Minibinder variants against a DUF192 domain-containing protein

The starting design is a 63-residue, three-helix minibinder that sits across two parts of its target, a DUF192 domain-containing protein from Alphaproteobacteria: the folded body and the helical N-terminal segment. All structures and binding effects described here are computed, and would take experiments to confirm.

Target sequence: MISRLLRLAAFGFTLGVSFFTASLATNAGDDQTQLRTESLVVRSGDREHRFEVEVAENDRERARGLMFRQEMAAGHGMLFIFEGEGDRYFWMKNTPLPLDIIYISAAGRIVSIAADTTPFSEAAIPSGKPARYVLELNAGTSARLEINTGDVVSSPSMAAE

Starting binder sequence: MTEFERKWALFHELMDKMRSYGLKEEVEELKFILGHYFIMADLEKMIELAKAVIKKYEEEQAQ

This is the structural model for those sequences.
Amino acid sequence: MISRLLRLAAFGFTLGVSFFTASLATNAGDDQTQLRTESLVVRSGDREHRFEVEVAENDRERARGLMFRQEMAAGHGMLFIFEGEGDRYFWMKNTPLPLDIIYISAAGRIVSIAADTTPFSEAAIPSGKPARYVLELNAGTSARLEINTGDVVSSPSMAAE
Amino acid sequence: MTEFERKWALFHELMDKMRSYGLKEEVEELKFILGHYFIMADLEKMIELAKAVIKKYEEEQAQ
Repeated sequence: MISRLLRLAAFGFTLGVSFFTASLATNAGDDQTQLRTESLVVRSGDREHRFEVEVAENDRERARGLMFRQEMAAGHGMLFIFEGEGDRYFWMKNTPLPLDIIYISAAGRIVSIAADTTPFSEAAIPSGKPARYVLELNAGTSARLEINTGDVVSSPSMAAE
Repeated sequence: MTEFERKWALFHELMDKMRSYGLKEEVEELKFILGHYFIMADLEKMIELAKAVIKKYEEEQAQ
């Protein structure tokens, strides 16, 4: 599939019939995920909420995210870790699991929440503010637990910064 | 309009142009490569690839 783009860009295009190398993400829908997990806490005033999160901390893991994941247990999520703060962009392409996407500053504070994302949507979901971490939870979790911007998020990986 | 919004709109404009040329599979490939998470640089790469695909298609039509 991806090899058609390489032929069009690199080798020329003859009436729409072209052949790419087959190295395109043979793993796109069949990836063996072995992400490490850790405990993560969101503190909302006097309340604490604990989650078990898979950690995505390199380019491949972050780009995959929760794509193709059909379900995720309550109290579970995914923590995306970046090398520094920056504008972050997500979308729900290939993502059947409805999510809350929570953008977190380098200081560990929630800066914005995209709640109740639409599965398979191709709309961009920007952080709006620089984020160093992103936490993805099942949709509705932030509303149910009253998790809001300004709340503090901590985990072992975030503390090691 | 932010720089991201401008580039996102341009990316969609380029994909629409590719669709008008019948290059629907190539559009799906661009979207697939972009991934669940991306940064501005990833979007910029997709824009450049879309432009290259369009240019080659148009050159072949002028043969």

The loop after binder helix 2 runs along the target's body, making backbone hydrogen bonds to target Ala63, Tyr89 and Trp91, while binder His36 hydrogen bonds to target Glu136. From helix 1, binder Phe4 and Trp8 rest on target Tyr89 and Trp91, respectively. Helices 2 and 3 meet the target's N-terminal segment at Arg4, Leu5 and Leu8. Every mutation below is in the binder and is compared with the current lead, initially this design.

Trial 1, K56R, is predicted to leave the stability of the complex about the same. This helix 3 side chain moves from target Leu8 to Phe11. A long, positively charged residue lies against a hydrophobic one either way, which may be why the exchange matters little. The starting design remains the current lead.

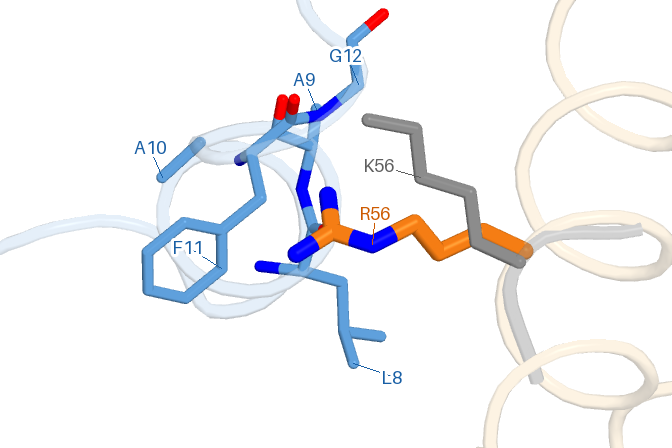
K56R near target Leu8 and Phe11, with the old side chain in gray, the new one in orange and target residues in blue. Only one of the repeated predictions is pictured each time, with dashes for its possible hydrogen bonds; the text follows the consensus of the predictions, so the two can differ.

Trial 2, E60D, makes no appreciable difference to predicted stability. Neither acid keeps a steady contact with the target from this spot near the end of helix 3. Binder Lys45 picks up a contact with target Phe19, to no evident benefit, and the mutation is not kept.

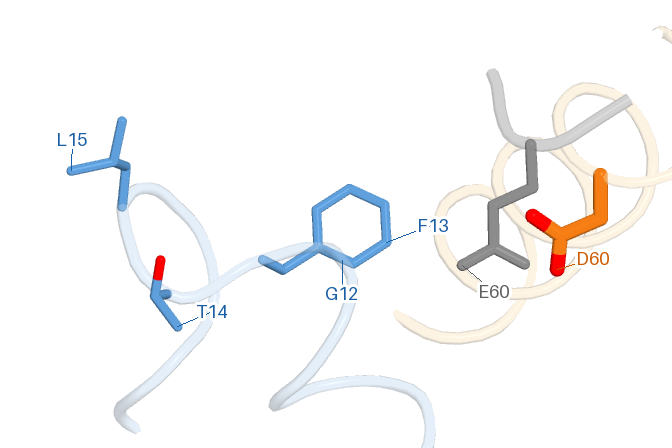
E60D, shown with target Gly12, Phe13, Thr14 and Leu15.

In trial 3, K31R is predicted to be roughly neutral. The helix 2 lysine lies against target Trp91 and Lys93 and forms a salt bridge with Glu122. With arginine the binder shifts, trading that packing for a backbone hydrogen bond to target Lys93, but the salt bridge survives. Keeping the positive charge may be enough. The current lead is unchanged.

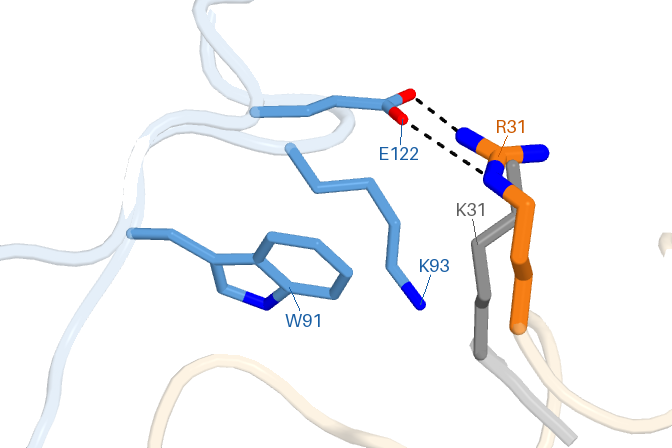
K31R beside target Trp91, Lys93 and Glu122.

Trial 4, W8V, is predicted to destabilize the complex. Binder Trp8 spans target Trp91 and Ala124, and a small, branched valine probably cannot cover that surface from helix 1. The variant cannot be placed reliably on the target, so its contacts are unknown. Tryptophan stays.

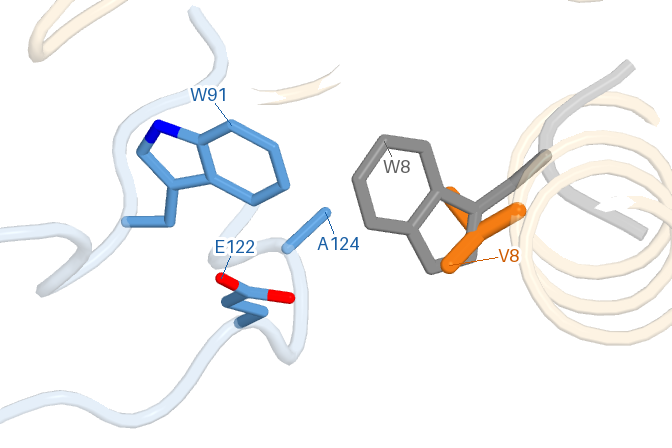
W8V, shown with target Trp91, Glu122 and Ala124.

F38R, in trial 5, is also predicted to destabilize the complex. Binder Phe38 pairs its loop backbone with that of target Tyr89 and sets its ring against Tyr89 and Trp91. A flexible, charged arginine plausibly suits this aromatic patch less well, though the variant has no dependable pose to inspect. It is dropped.

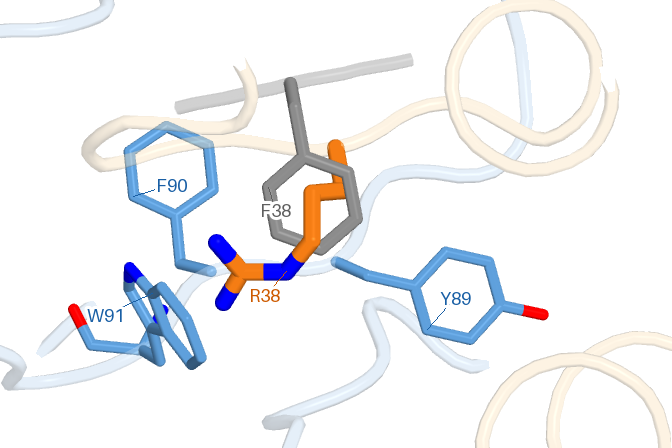
F38R, shown with target Tyr89, Phe90 and Trp91.

Trial 6, E26D + A52F, is predicted to stabilize the complex greatly. On helix 2, binder Glu26 forms a salt bridge with target Arg4 and touches Leu5 and Leu8. The shorter Asp26 instead hydrogen bonds to the backbone and side chain of target Ser3 and touches Leu6. Aspartate often favors such sites near the start of a helix, where backbone NH groups are exposed. On helix 3, Ala52 has no steady partner, whereas Phe52 reaches the hydrophobic target residues Ala9 and Phe13.

The binder also shifts, bringing its Glu25 against target Met1 and its Glu29 against target Leu6. Either mutation, or both, could account for the gain. The pair is carried forward as the current lead.

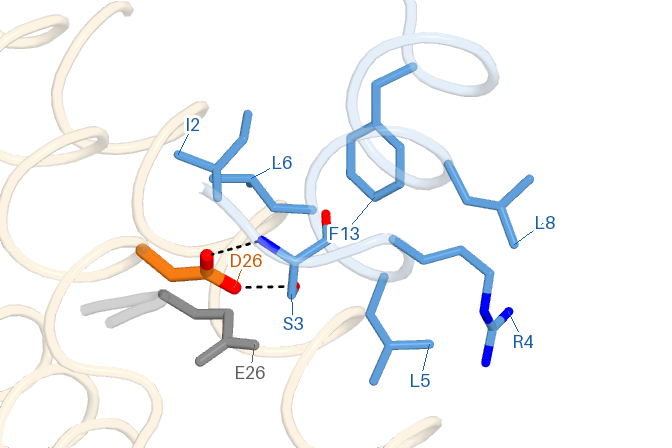
E26D, shown with target Ser3, Arg4, Leu5, Leu6 and Leu8.

For trial 7, K45Y + M46F, the prediction is a less stable complex. Binder Lys45 rests on target Leu15, which Met46 only grazes. Both new helix 3 rings reach target Phe20, and Tyr45 also meets target Phe13, but binder Glu29 and Leu49 lose their contacts with target Leu6 and Leu15. The added bulk may disturb more packing than it supplies. Neither mutation is kept.

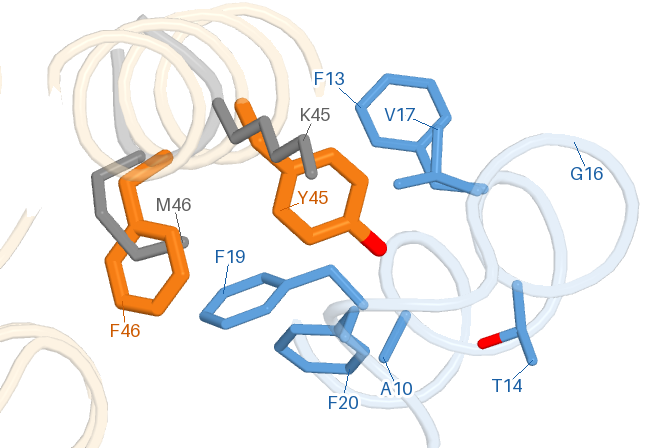
K45Y + M46F near target Phe13, Phe19 and Phe20.

Trial 8, W8F + E25M, is predicted to destabilize the complex severely. Binder Phe8 still touches target Trp91 and Ala124, and adds Glu122 and Ala123. Binder Met25, however, loses the glutamate's hydrogen bond to the backbone of target Met1 and finds no steady partner. The pose shifts, and binder Asp26 lets go of target Ser3. A looser hold on the N-terminus is a plausible cause, but the mutations cannot be judged separately. Both are discarded.

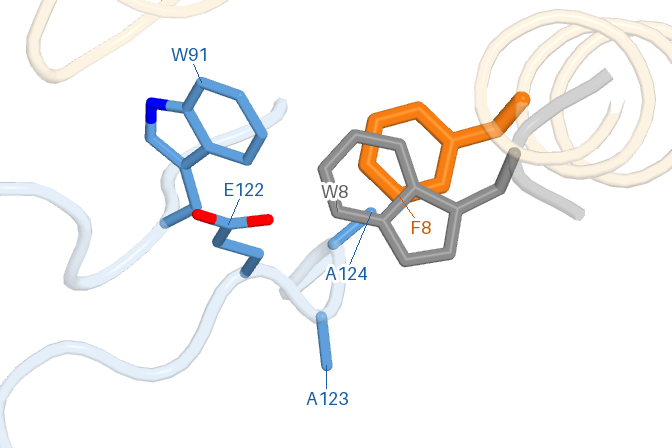
W8F beside target Trp91, Glu122, Ala123 and Ala124.

With K56D in trial 9, predicted stability hardly changes. The lysine's contact with target Leu5 gives way to a salt bridge between the aspartate and target Arg4. Meanwhile, binder Asp26 moves its hydrogen bonds from target Ser3 to the backbone of Arg4 and Leu5. Gains and losses appear to balance, and the current lead keeps Lys56.

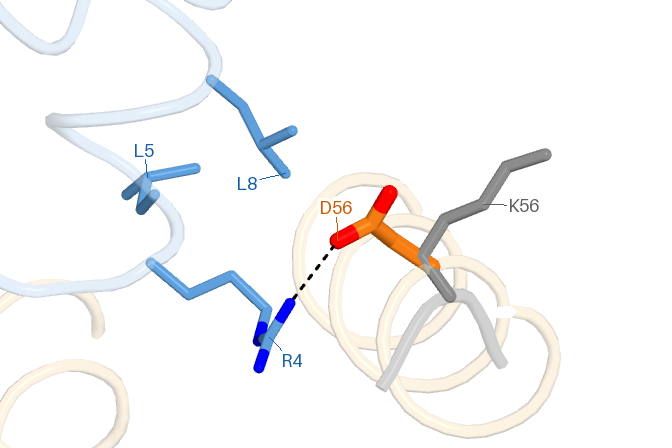
K56D near target Arg4, Leu5 and Leu8.

Trial 10, E25S + E28P, brings a large predicted destabilization. In the current lead, binder Glu25 hydrogen bonds to target Met1, and binder Glu28 forms a salt bridge with target Lys93. Serine has less reach, while proline removes the charge and may distort helix 2. These reasons are conjecture, since no trustworthy arrangement emerges for the variant. Both glutamates stay.

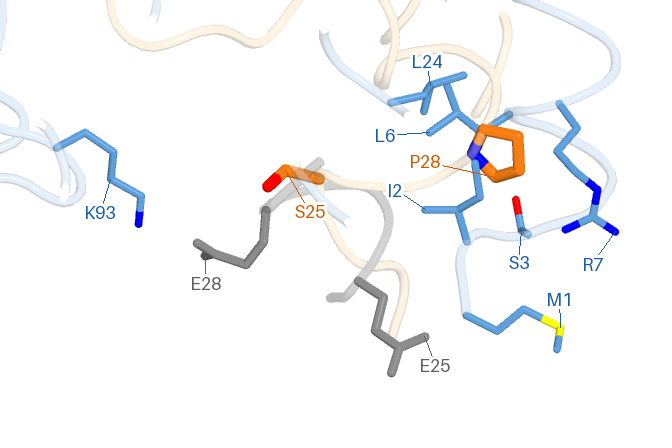
E25S + E28P laid onto the earlier design's pose, with target Met1, Ile2, Ser3 and Lys93.

In trial 11, F4N + F38Y is predicted to destabilize the complex sharply. Both binder phenylalanines lie against target Tyr89, with Phe4 also touching target Ala124 and Phe38 target Trp91. Asparagine removes a ring and tyrosine adds a hydroxyl, so the cluster may become too polar. The variant's placement is uncertain, and neither mutation can be singled out. The current lead stands.

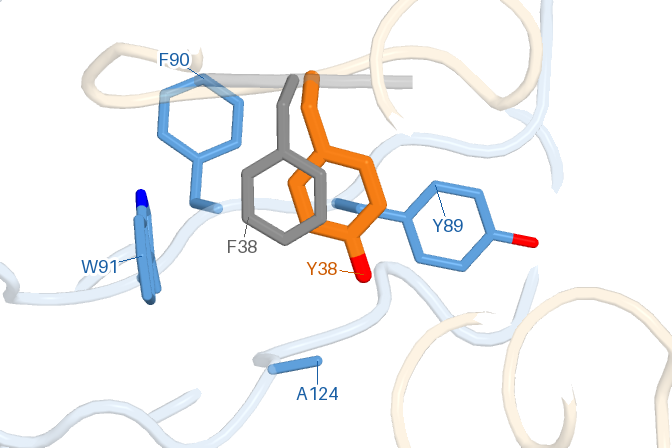
F38Y, shown with target Tyr89, Phe90, Trp91 and Ala124.

Trial 12, F4Y + E60D, likewise gives a far less stable complex in prediction. Binder Phe4 sits on target Tyr89 and Ala124, and in the current lead Glu60 forms a salt bridge with target Arg4. A hydroxyl may be hard to accommodate at position 4, but there is no reliable pose to show it. E60D is neutral in trial 2, yet that design lacks the salt bridge, so the comparison does not isolate F4Y. Neither is adopted.

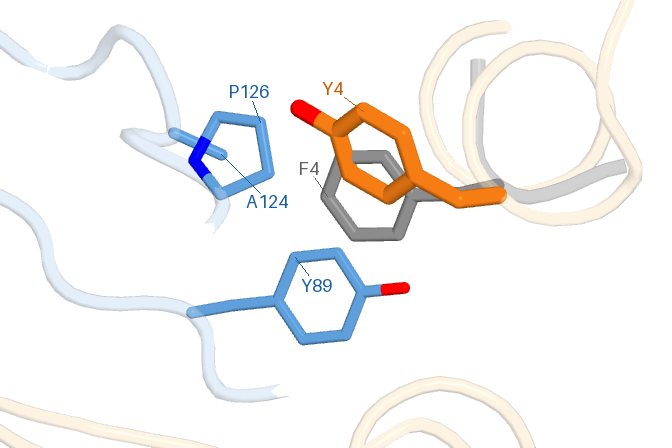
F4Y, shown with target Tyr89, Ala124 and Pro126.

K31D, in trial 13, is predicted to destabilize the complex strongly. The salt bridge to target Glu122 is replaced by two negative charges close together. The binder shifts, and its Asp26 loses target Ser3 and Leu6. Since arginine is tolerated here, the likely requirement is a positive charge facing Glu122, even with target Lys93 nearby. Lysine is retained.

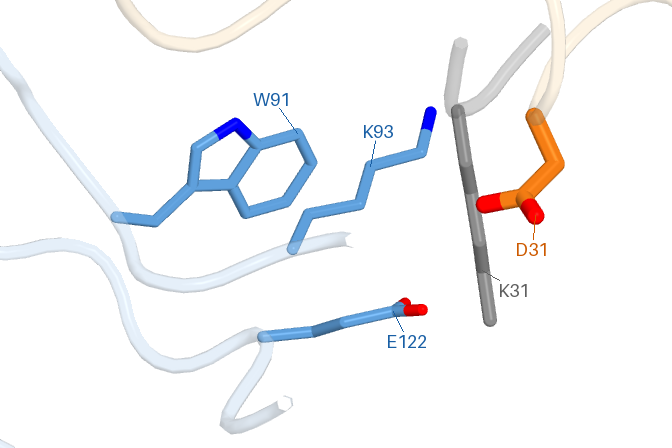
K31D beside target Trp91, Lys93 and Glu122.

Trial 14, F32L, is predicted to stabilize the complex. On helix 2, the phenylalanine touches target Asn27, Met67 and Phe68, while leucine keeps only Phe68. The contacts alone do not explain the gain, although leucine generally favors helices and may fit more easily against this target loop. F32L joins the current lead.

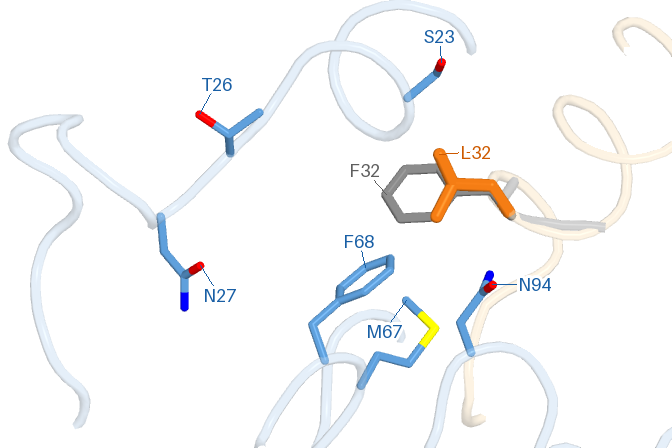
F32L near target Asn27, Met67 and Phe68.

In trial 15, Y37G also yields a more stable predicted complex. The loop tyrosine lies against target Arg62, Phe82, Arg88 and Phe90 and hydrogen bonds to Arg88, whereas glycine only brushes the surface. Binder Phe38 loses target Trp91, but binder His36, Ile39 and Phe52 gain contacts with target Thr95, Arg88 and Leu8, respectively. Less bulk and a freer backbone may let the loop settle more comfortably. Y37G is carried forward.

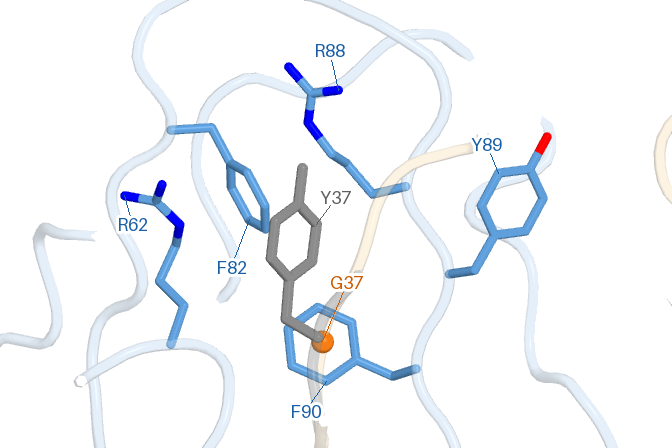
Y37G near target Arg62, Phe82, Arg88 and Phe90.

Trial 16, E60V, leaves predicted stability essentially level. Valine gives up the salt bridge with target Arg4 and makes no lasting contact of its own. Packing along the N-terminal segment reshuffles, with binder Leu23 gaining target Ile2 and binder Glu25 losing its packing against target Met1. The salt bridge appears dispensable, but the current lead keeps Glu60.

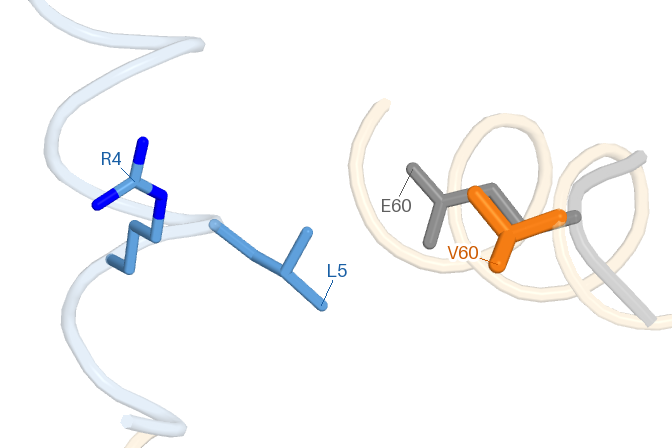
E60V, shown with target Arg4 and Leu5.

Trial 17, G37Y + K56F, is predicted to destabilize the complex greatly. The restored tyrosine again meets target Arg62, Phe82 and Phe90, and binder position 56 moves from target Leu5 to Leu8. Binder Glu25, Asp26 and Leu30 lose contacts with the target's N-terminal segment. Trial 15 suggests that tyrosine carries part of the cost, but the share due to K56F is unknown. Both are set aside.

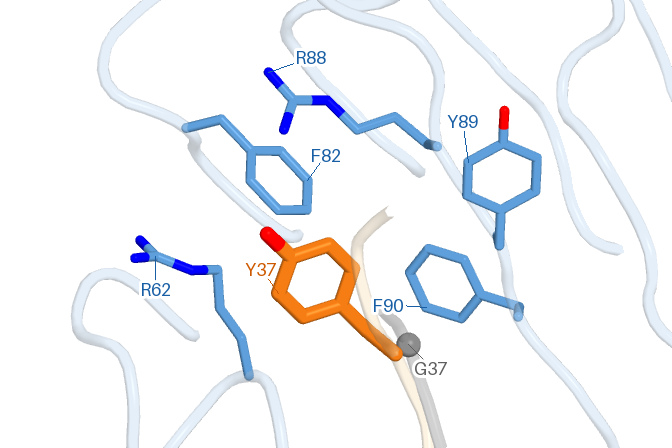
G37Y near target Arg62, Phe82, Arg88 and Phe90.

For G35M in trial 18, the prediction is a large loss of stability. Binder Gly35 makes a backbone hydrogen bond to target Trp91. Methionine also bonds there and adds packing against target Met67, Trp91 and Lys93. However, binder His36 exchanges its backbone pairing with target Ala63 for other hydrogen bonds, and binder Leu32 moves from target Phe68 to Met67. The side chain seems to push its neighbors out of place, and glycine stays.

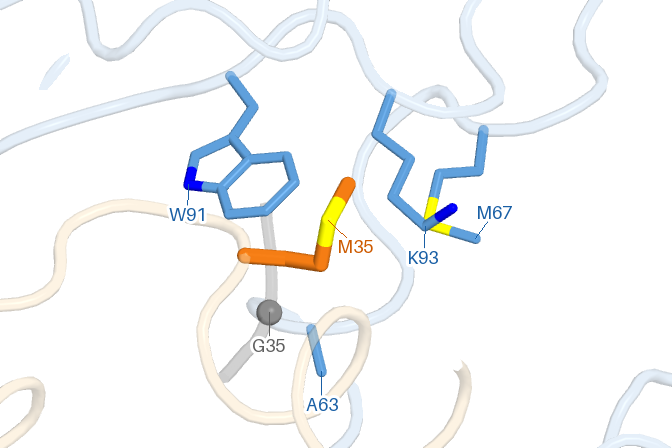
G35M among target Ala63, Met67, Trp91 and Lys93.

The best design overall is the one from trial 15, carrying E26D + F32L + Y37G + A52F. It is predicted to form a far more stable complex than the starting design, and its interface is modelled with confidence.

Final binder sequence: MTEFERKWALFHELMDKMRSYGLKEDVEELKLILGHGFIMADLEKMIELAKFVIKKYEEEQAQ

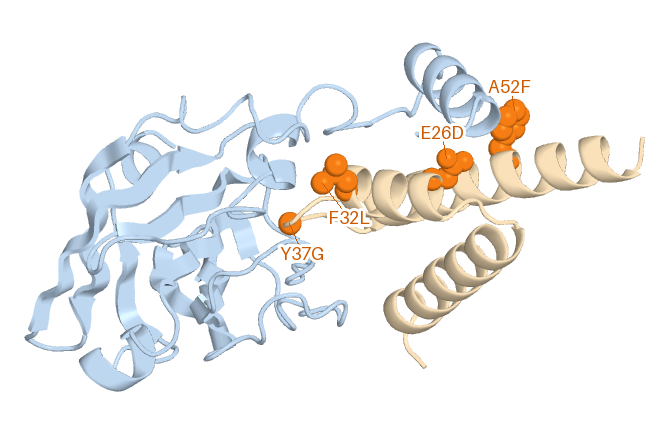
The whole final complex, with the target in pale blue, the binder in pale orange and side chains that differ from the start as orange spheres.

Against the target's body, the predictions favor a binder loop that hydrogen bonds through its backbone to target Ala63, Tyr89 and Trp91, with binder His36 reaching target Glu136. Glycine is preferred on both sides of that histidine, over methionine at 35 and tyrosine at 37. Binder Phe4, Trp8 and Phe38 supply aromatic cover for target Tyr89 and Trp91. Binder position 31 does best with a positive charge facing target Glu122, and position 32 with leucine against target Phe68.

Along the target's N-terminal segment, the predictions favor the combination of binder Asp26, hydrogen bonded to target Ser3, and Phe52 on the hydrophobic helix face. Binder Glu25 holds target Met1, while binder Leu30, Leu49 and Val53 add nonpolar packing. Binder positions 56 and 60 tolerate the single changes tried. The predictions argue against an acid at 31, valine at 8, arginine at 38 and bulk beside His36, even when it adds contacts. With less certainty, because they come from paired mutations, they also disfavor polar substitutions at 4, replacing Glu25, proline in helix 2 and aromatic rings at 45 and 46.